Minibinder design against a Pseudomonadota chorismate mutase

The binder covers a helical surface of chorismate mutase from Pseudomonadota, where a row of glutamates runs beside exposed hydrophobic side chains, and it extends onto a loop near the target's C-terminus. It has 64 residues in three helices, and the first two face the target. All structures and binding effects described here are computational predictions, not measurements.

Target sequence: MRKSQNLALQRNLIMEIDEEICLLLAERQKVTREVQKLKAEKKMPKEDLEWEDEQNQNLVMLAKRYHLNDKTLLSVWNSIRNDVKRNSNVPNALLDATVFECYDEGRIKSCI

Starting binder: SAREVLRRSERAVSELPAGTKNRVALLLAGVRYKNAVKNGDPGAAEAQLQTMRDTLRQVEREQQ

Predicted starting complex, target first:
């Protein structure tokens, strides 16, 4: 027997989780940009198959921890790592501003 | 007030380095606050405002 019969409620929860995932992916991207800047400043090679292998080992461990399919997780991270063409020209500050919007009578209102 | 907390959180996020604990905490609380308001859940919205206040307090302590 279902404890909830409201499919729309469950779909809304999934969409909220997806938004939080996207926020974290955007934050990860900002950190990755900082890493690339540091590598360039120190004239380090771009290689880094050791780092990717270490990262994959950690992902397999996380997949076991959270009962996720490890092949799916590795495929997702492969796509994330390969998405270098999605470099944003939007300043990080503008992206962050939409997170702290005030609602007023059902409308989103900037809190500047 | 909610507007003051949101403004302080936005400013703090703009000043904190990407990926740091307090920056991520503020961003997540902000998204959760927005969704709580959208869902008509004032208790959840207030909980996220309190999370922001606590995180802002931590940011201030770390800045000495």
């Amino acid at each position: 027997m279902r404890k909830s019969q409201n499919l729309a409620l469950q779909r809304n929860l999934i969409m909220e989780i997806d938004e939080e995932i996207c926020l974290l992916l955007a934050e990860r991207q900002k950190v990755t940009r900082e890493v690339q800047k540091l590598k360039a400043e120190k004239k380090m090679p771009k290689e880094d198959l050791e780092w990717e292998d270490e990262q994959n080992q950690n992902l397999v461990m996380l997949a076991k921890r959270y009962h996720l399919n490890d092949k799916t997780l590795l495929s997702v991270w492969n796509s994330i790592r390969n998405d270098v063409k999605r470099n944003s020209n939007v300043p990080n500050a503008l992206l962050d501003a939409t997170v702290f919007e005030c609602y007023d009578e059902g409308r989103i209102k900037s809190c500047i | 007030s909610a507007r003051e907390v949101l403004r302080r959180s936005e400013r703090a996020v703009s000043e904190l380095p990407a990926g740091t604990k307090n920056r991520v905490a503020l961003l997540l609380a902000g998204v959760r606050y927005k969704n709580a308001v959208k869902n008509g859940d004032p208790g959840a919205a207030e909980a996220q405002l309190q999370t922001m206040r606590d995180t802002l307090r931590q940011v201030e302590r770390e800045q000495q």

Each variant is made from the running best, initially the starting binder, and is compared with it. Changes always refer to binder residues.

Variant 1. Arg23Tyr/Leu28Trp alters helix 2, where Arg23 forms salt bridges with target Glu27 and Asp96, close to target Lys30, and Leu28 rests on target Glu20 and Leu23. The variant ranks far worse, and no reliable binding pose emerges. Tyrosine cannot replace the positive charge and tryptophan may be too bulky, so either could be responsible.

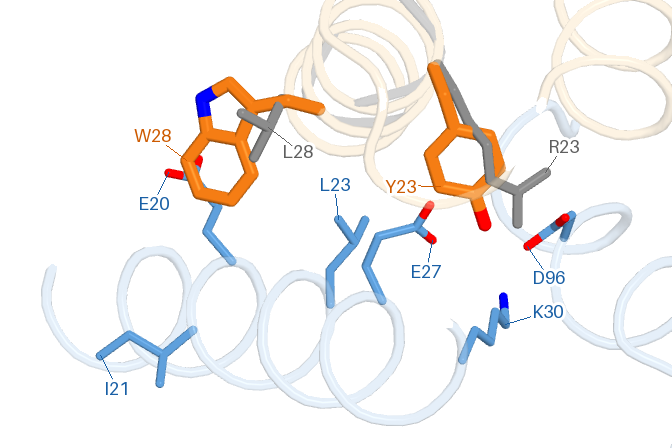
Arg23Tyr/Leu28Trp near target Glu20, Leu23, Glu27 and Asp96, with old side chains gray, new ones orange and target residues blue. These views use one predicted model apiece and draw its polar contacts as dashes; a bond that most other predictions lack is treated as absent in the text.

Variant 2. In Asn39Asp/Thr51Glu, the original Asn39 on helix 2 hydrogen-bonds to target Glu16, while Thr51 on helix 3 has no lasting target contact. Computed binding goes up, and both changes enter the running best. Asp39 hydrogen-bonds to target Asn12 instead, Glu51 stays clear of the target, and binder Leu28 picks up target Leu24. The new contacts may outweigh the repulsion between Asp39 and target Glu16, though neither change is tested alone.

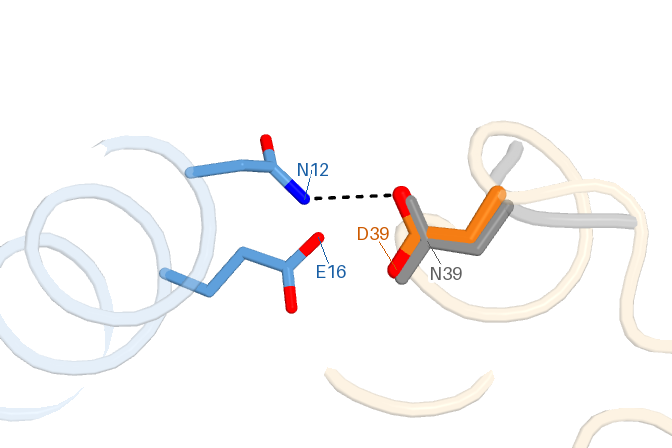
Asn39Asp with target Asn12 and Glu16.

Variant 3. Arg32Lys/Lys34Leu replaces the helix 2 residues that form salt bridges with target Glu20 and Glu19, respectively. The pair is predicted to destabilize the complex severely, leaving the binder's placement uncertain. Leucine removes a charge facing the acidic helix, and lysine may be a poor substitute for arginine's broad hydrogen-bonding group.

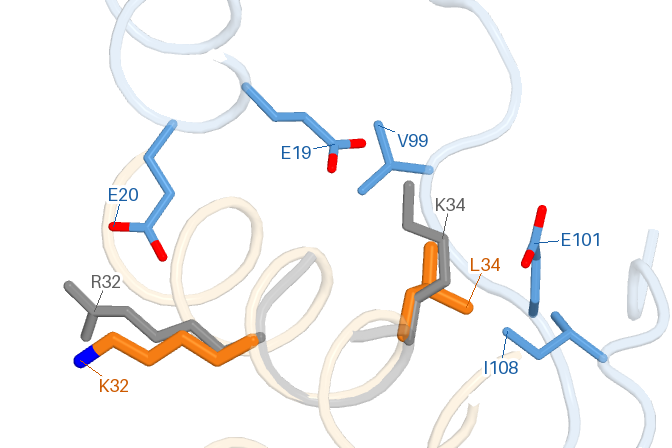
Arg32Lys/Lys34Leu near target Glu19, Glu20 and Val99.

Variant 4. Glu10 on helix 1 lies against target Phe100, and Asn35 on helix 2 touches target Glu16 and hydrogen-bonds to Glu19. With Glu10Arg/Asn35Lys, computed binding goes down sharply. Arg10 still meets Phe100 and Lys35 still meets Glu16, but the bond to Glu19 disappears. Binder Arg3, Leu28 and Asp39 also lose target Cys102, Leu24 and Asn12, respectively. A short polar side chain may suit position 35 better than a long one, even one of complementary charge.

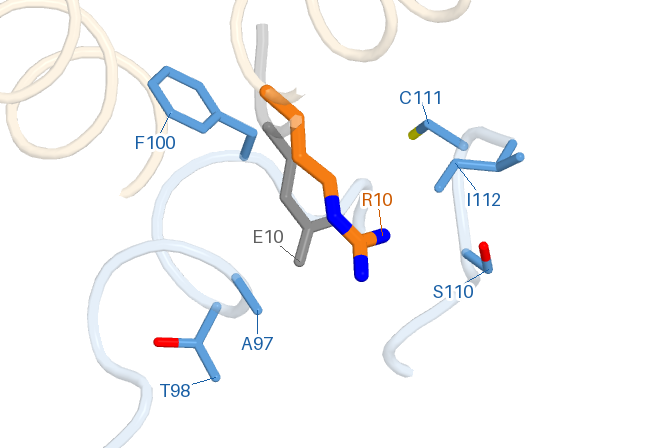
Glu10Arg beside target Ala97, Phe100 and Ile112.

Variant 5. Glu10Leu/Gly19Tyr changes the same Phe100 contact along with a loop glycine whose backbone hydrogen-bonds to target Glu27. This variant is predicted to bind much more weakly, and its pose is unresolved. Leucine seems a reasonable partner for an aromatic ring, so suspicion falls on the loop, which may need glycine's flexibility or small size.

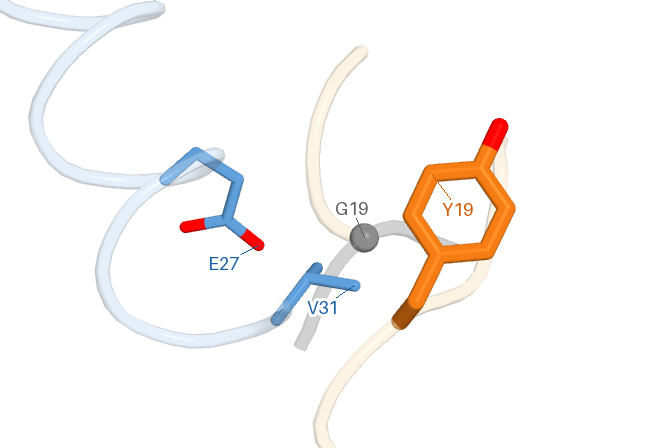
Gly19Tyr near target Glu27 and Val31.

Variant 6. Arg23Asn/Lys38His replaces the arginine that bridges target Glu27 and Asp96, and a helix 2 lysine that pairs with target Glu16 and hydrogen-bonds to Asn12. The combination is computed to be highly unfavorable, with no dependable model of the complex. Both replacements are shorter and largely uncharged, which probably costs salt bridges at both ends of the helix.

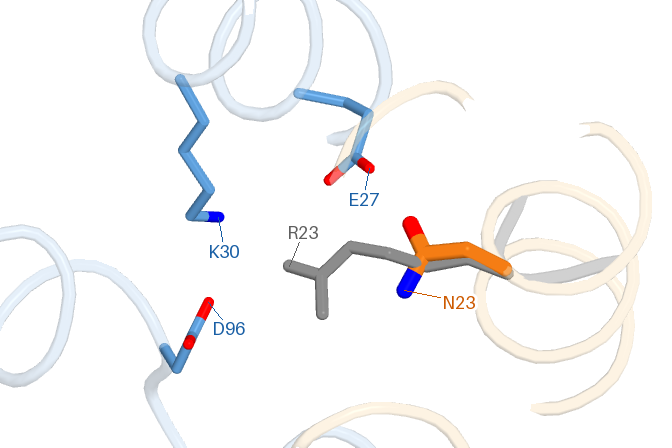
Arg23Asn near target Glu27, Lys30 and Asp96.

Variant 7. In Ala18Val/Arg23Leu, the loop alanine touching target Lys30 gains a branch, and the arginine paired with target Glu27 and Asp96 becomes hydrophobic. The result ranks far worse and has no settled pose. Leucine offers the carboxylates no partner, and valine may also crowd the loop.

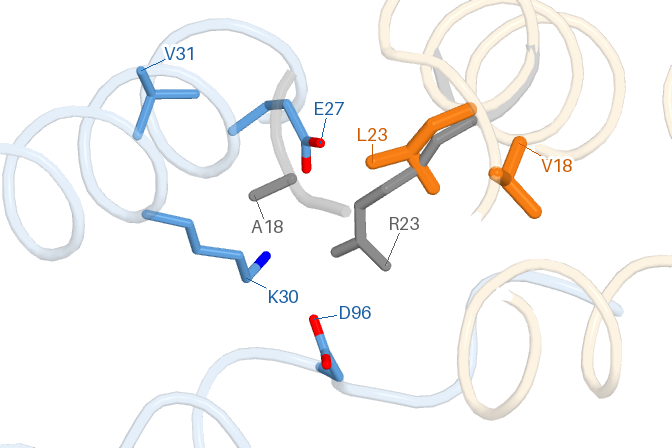
Ala18Val/Arg23Leu near target Glu27, Lys30, Val31 and Asp96.

Variant 8. Tyr33Asp/Lys38Leu acts on helix 2, where Tyr33 only grazes target Tyr103 and Lys38 engages target Asn12 and Glu16. Computed binding drops steeply, and the binder cannot be placed reliably. Removing a positive charge and adding a negative one probably suits this acidic surface poorly. Losing the tyrosine could also disturb the binder's own packing.

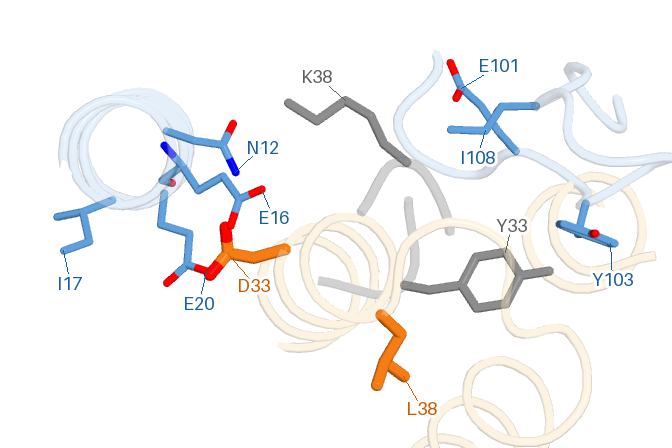
Tyr33Asp/Lys38Leu near target Asn12, Glu16 and Tyr103.

Variant 9. Leu6 on helix 1 sits against target Cys102 and Cys111, and Arg23 pairs with target Glu27 and Asp96. Leu6Asn/Arg23Gln is predicted to destabilize the complex greatly, and no clear pose remains. Glutamine can donate hydrogen bonds but lacks arginine's charge, while asparagine puts a polar group into a nonpolar contact. Both may contribute.

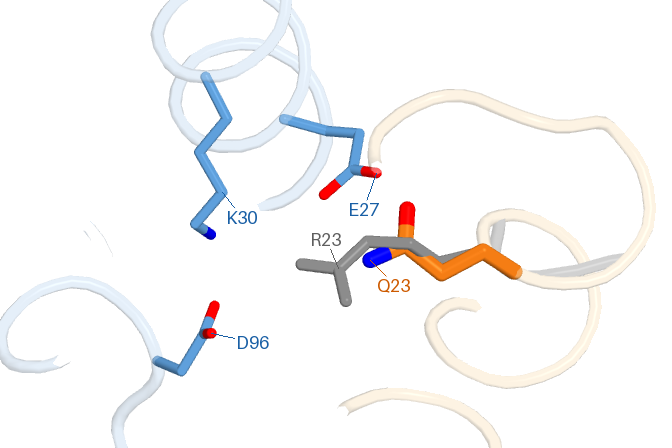
Arg23Gln near target Glu27, Lys30 and Asp96.

Variant 10. Glu10Val/Ala18Leu puts branched hydrophobic residues where glutamate meets target Phe100 and alanine meets target Lys30. The variant is predicted to bind far more weakly, without a trustworthy pose. Valine is a poor helix former, and the loop may lack room for leucine, as it may for valine in variant 7.

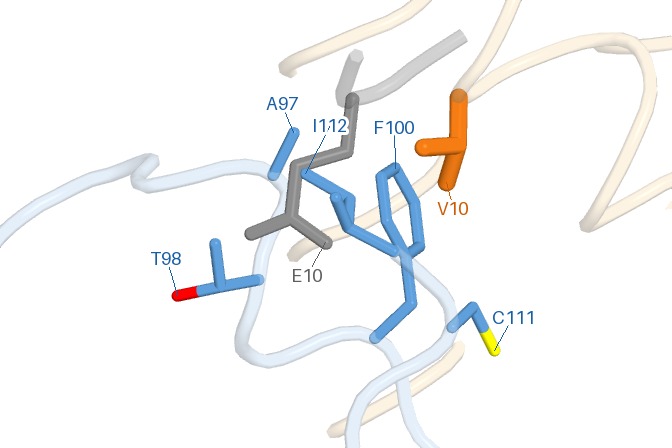
Glu10Val beside target Ala97, Phe100 and Ile112.

Variant 11. Leu26Lys/Lys34Gln changes a helix 2 leucine that just brushes target Phe100 and the lysine paired with target Glu19. It ranks much worse, and the binding arrangement is undetermined. The lost salt bridge may matter, but a charge at position 26 could equally upset the binder's hydrophobic packing.

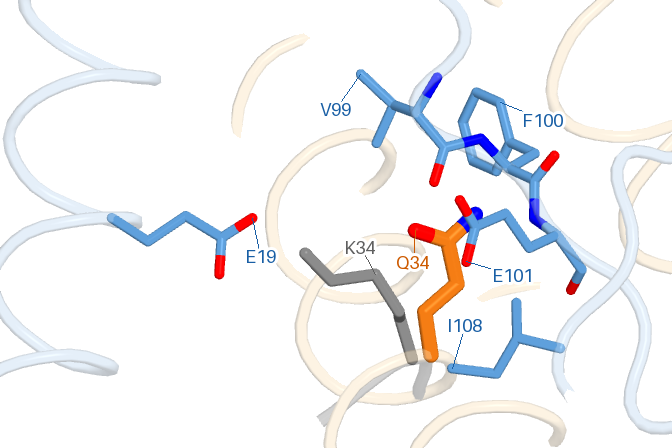
Lys34Gln near target Glu19, Val99 and Phe100.

Variant 12. Glu10Arg/Leu27Met replaces the glutamate on target Phe100 and a helix 2 leucine nestled among target Leu23, Val99 and Phe100. Computed binding is essentially unchanged, so neither change is kept. Arg10 touches Phe100, and Met27 retains Leu23 and Val99 but not Phe100. Since arginine is tolerated at position 10 here, Asn35Lys becomes the likelier cause of the loss in variant 4.

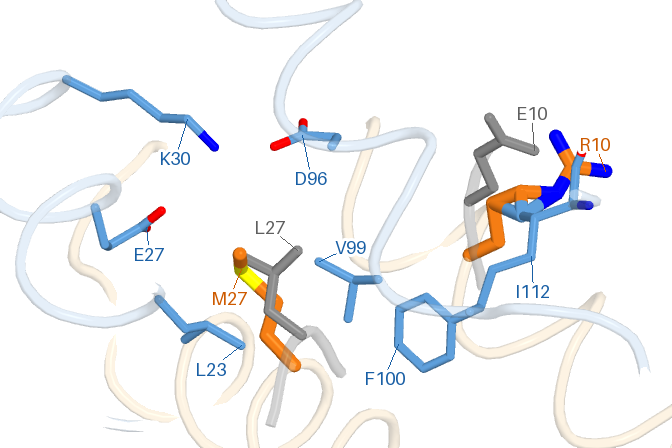
Glu10Arg/Leu27Met with target Leu23, Val99 and Phe100.

Variant 13. Glu10Met/Val37Thr varies the Phe100 contact again, together with a helix 2 valine that touches target Tyr103. The variant ranks about level with the running best, which stays in place. Met10 reaches target Ala97 and Ile112 as well as Phe100, and the similarly shaped Thr37 keeps Tyr103. The wider hydrophobic contact brings no evident gain, unless the threonine offsets it.

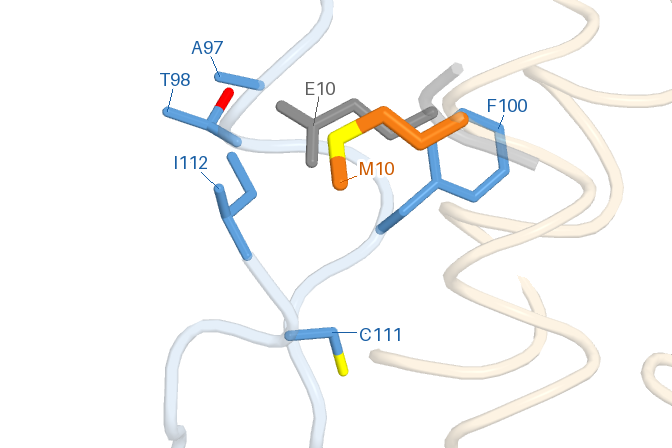
Glu10Met with target Ala97, Phe100 and Ile112.

Variant 14. In Thr20Ser/Val31Leu, the loop threonine has no regular target partner, and Val31 on helix 2 lies against target Glu19 and Leu23. The pair is predicted to stabilize the complex and is carried forward. Ser20 remains out of contact, while Leu31 adds target Glu20. Binder Leu6 gains target Tyr103, Leu28 loses target Leu23, and Lys34 gives up its salt bridge to target Glu19, so that bridge appears dispensable here. Leucine plausibly fills the space better and favors the helix, although serine may also contribute.

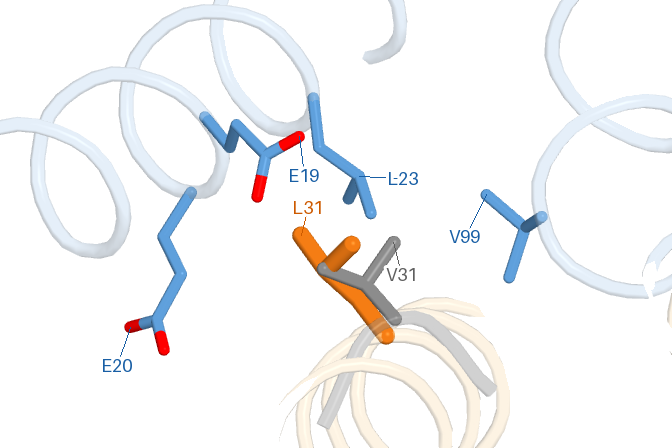
Val31Leu with target Glu19, Glu20, Leu23 and Val99.

Variant 15. Arg23Phe/Lys34Arg replaces the partner of target Glu27 and Asp96, along with Lys34, which now makes a backbone hydrogen bond with target Tyr103. The variant is computed to be strongly unfavorable and yields no convincing pose. Lysine to arginine preserves charge, so the loss of Arg23 is the more probable cause.

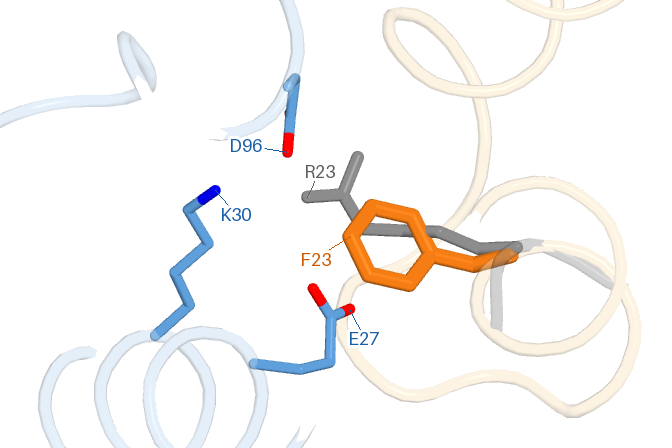
Arg23Phe near target Glu27, Lys30 and Asp96.

Variant 16. Ser9Ala/Glu10Ala trims neighboring helix 1 residues that both touch target Phe100. This variant is predicted to bind more tightly and becomes the running best. Both alanines keep that contact, and binder Leu6 shifts from target Tyr103 to Phe100. Alanine favors helices and may give the ring a smoother nonpolar surface, but the share of each change is unknown.

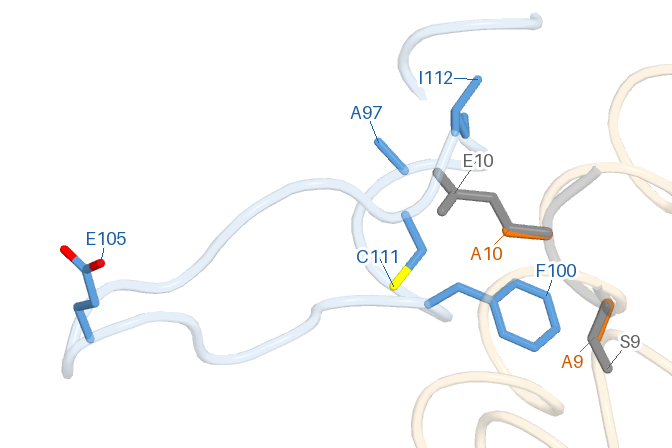
Ser9Ala/Glu10Ala with target Ala97, Phe100 and Ile112.

Variant 17. Ala10Arg/Gln63Arg lengthens the alanine on target Phe100 and replaces a helix 3 glutamine with no persistent target contact. The ranking hardly moves, and the running best is retained. Arg10 still meets Phe100, binder Leu6 loses it, and Arg63 makes no lasting contact. Position 10 seems to accept long and short side chains, which hints that Ser9Ala matters in variant 16.

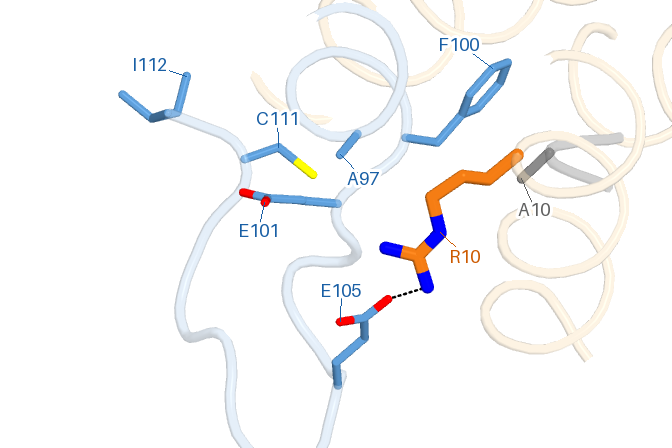
Ala10Arg beside target Ala97, Phe100 and Glu105.

Variant 18. Leu31Asp/Met52Ala changes the leucine seated against target Glu19, Glu20 and Leu23, and a helix 3 methionine in marginal contact with target Phe100. Computed binding falls a long way, and no pose is well supported. Aspartate probably repels the glutamates while giving up hydrophobic packing, and shortening the methionine may loosen the binder's core.

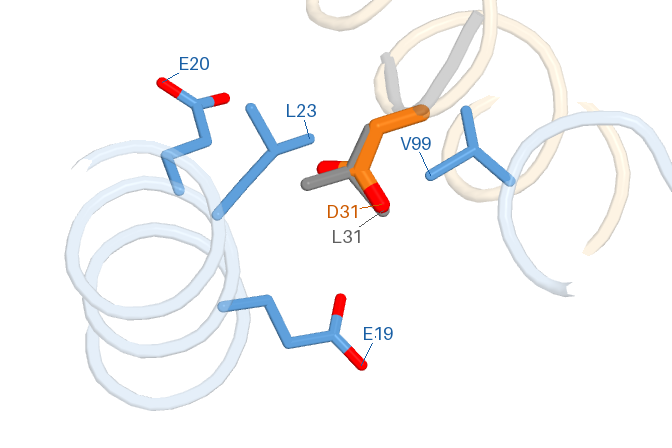
Leu31Asp near target Glu19, Glu20, Leu23 and Val99.

The best design overall is variant 16, which carries Ser9Ala/Glu10Ala/Thr20Ser/Val31Leu/Asn39Asp/Thr51Glu. It ranks far better than the starting binder, and its interface is predicted with confidence.

Final binder: SAREVLRRAARAVSELPAGSKNRVALLLAGLRYKNAVKDGDPGAAEAQLQEMRDTLRQVEREQQ

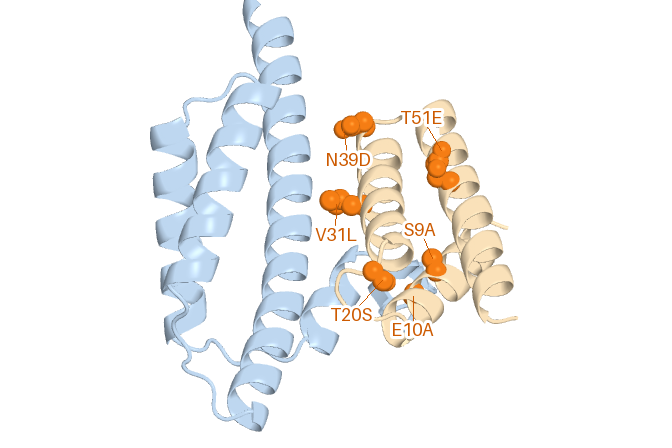
The final complex, with the target pale blue, the binder pale orange and side chains that differ from the start as orange spheres.

The predictions favor a binder that covers this target's hydrophobic patches and supplies charged or polar partners for the acidic residues around them. Because changes come in pairs, preferences at single positions are inferences. On helix 1, binder Leu6, Ala9, Ala10 and Val13 form a nonpolar bed for target Phe100, with position 10 also tolerating arginine or methionine. On helix 2, binder Leu27 covers target Leu23 and Val99, Leu28 rests on target Glu20, and Leu31 fits against target Glu19, Glu20 and Leu23.

The most consistent preference is for binder Arg23, which bridges target Glu27 and Asp96: every variant replacing it ranks far worse. The predictions also favor keeping binder Arg32 opposite target Glu20, Lys38 opposite target Glu16, and Asn35 hydrogen-bonded to target Glu19, with Asp39 reaching target Asn12. They argue against enlarging Ala18 or Gly19 in the binder loop, stripping positive charge from helix 2, or placing an acid at position 31. Added positive charge is not favored everywhere either, as the variants with lysine at position 26 or 35 suggest.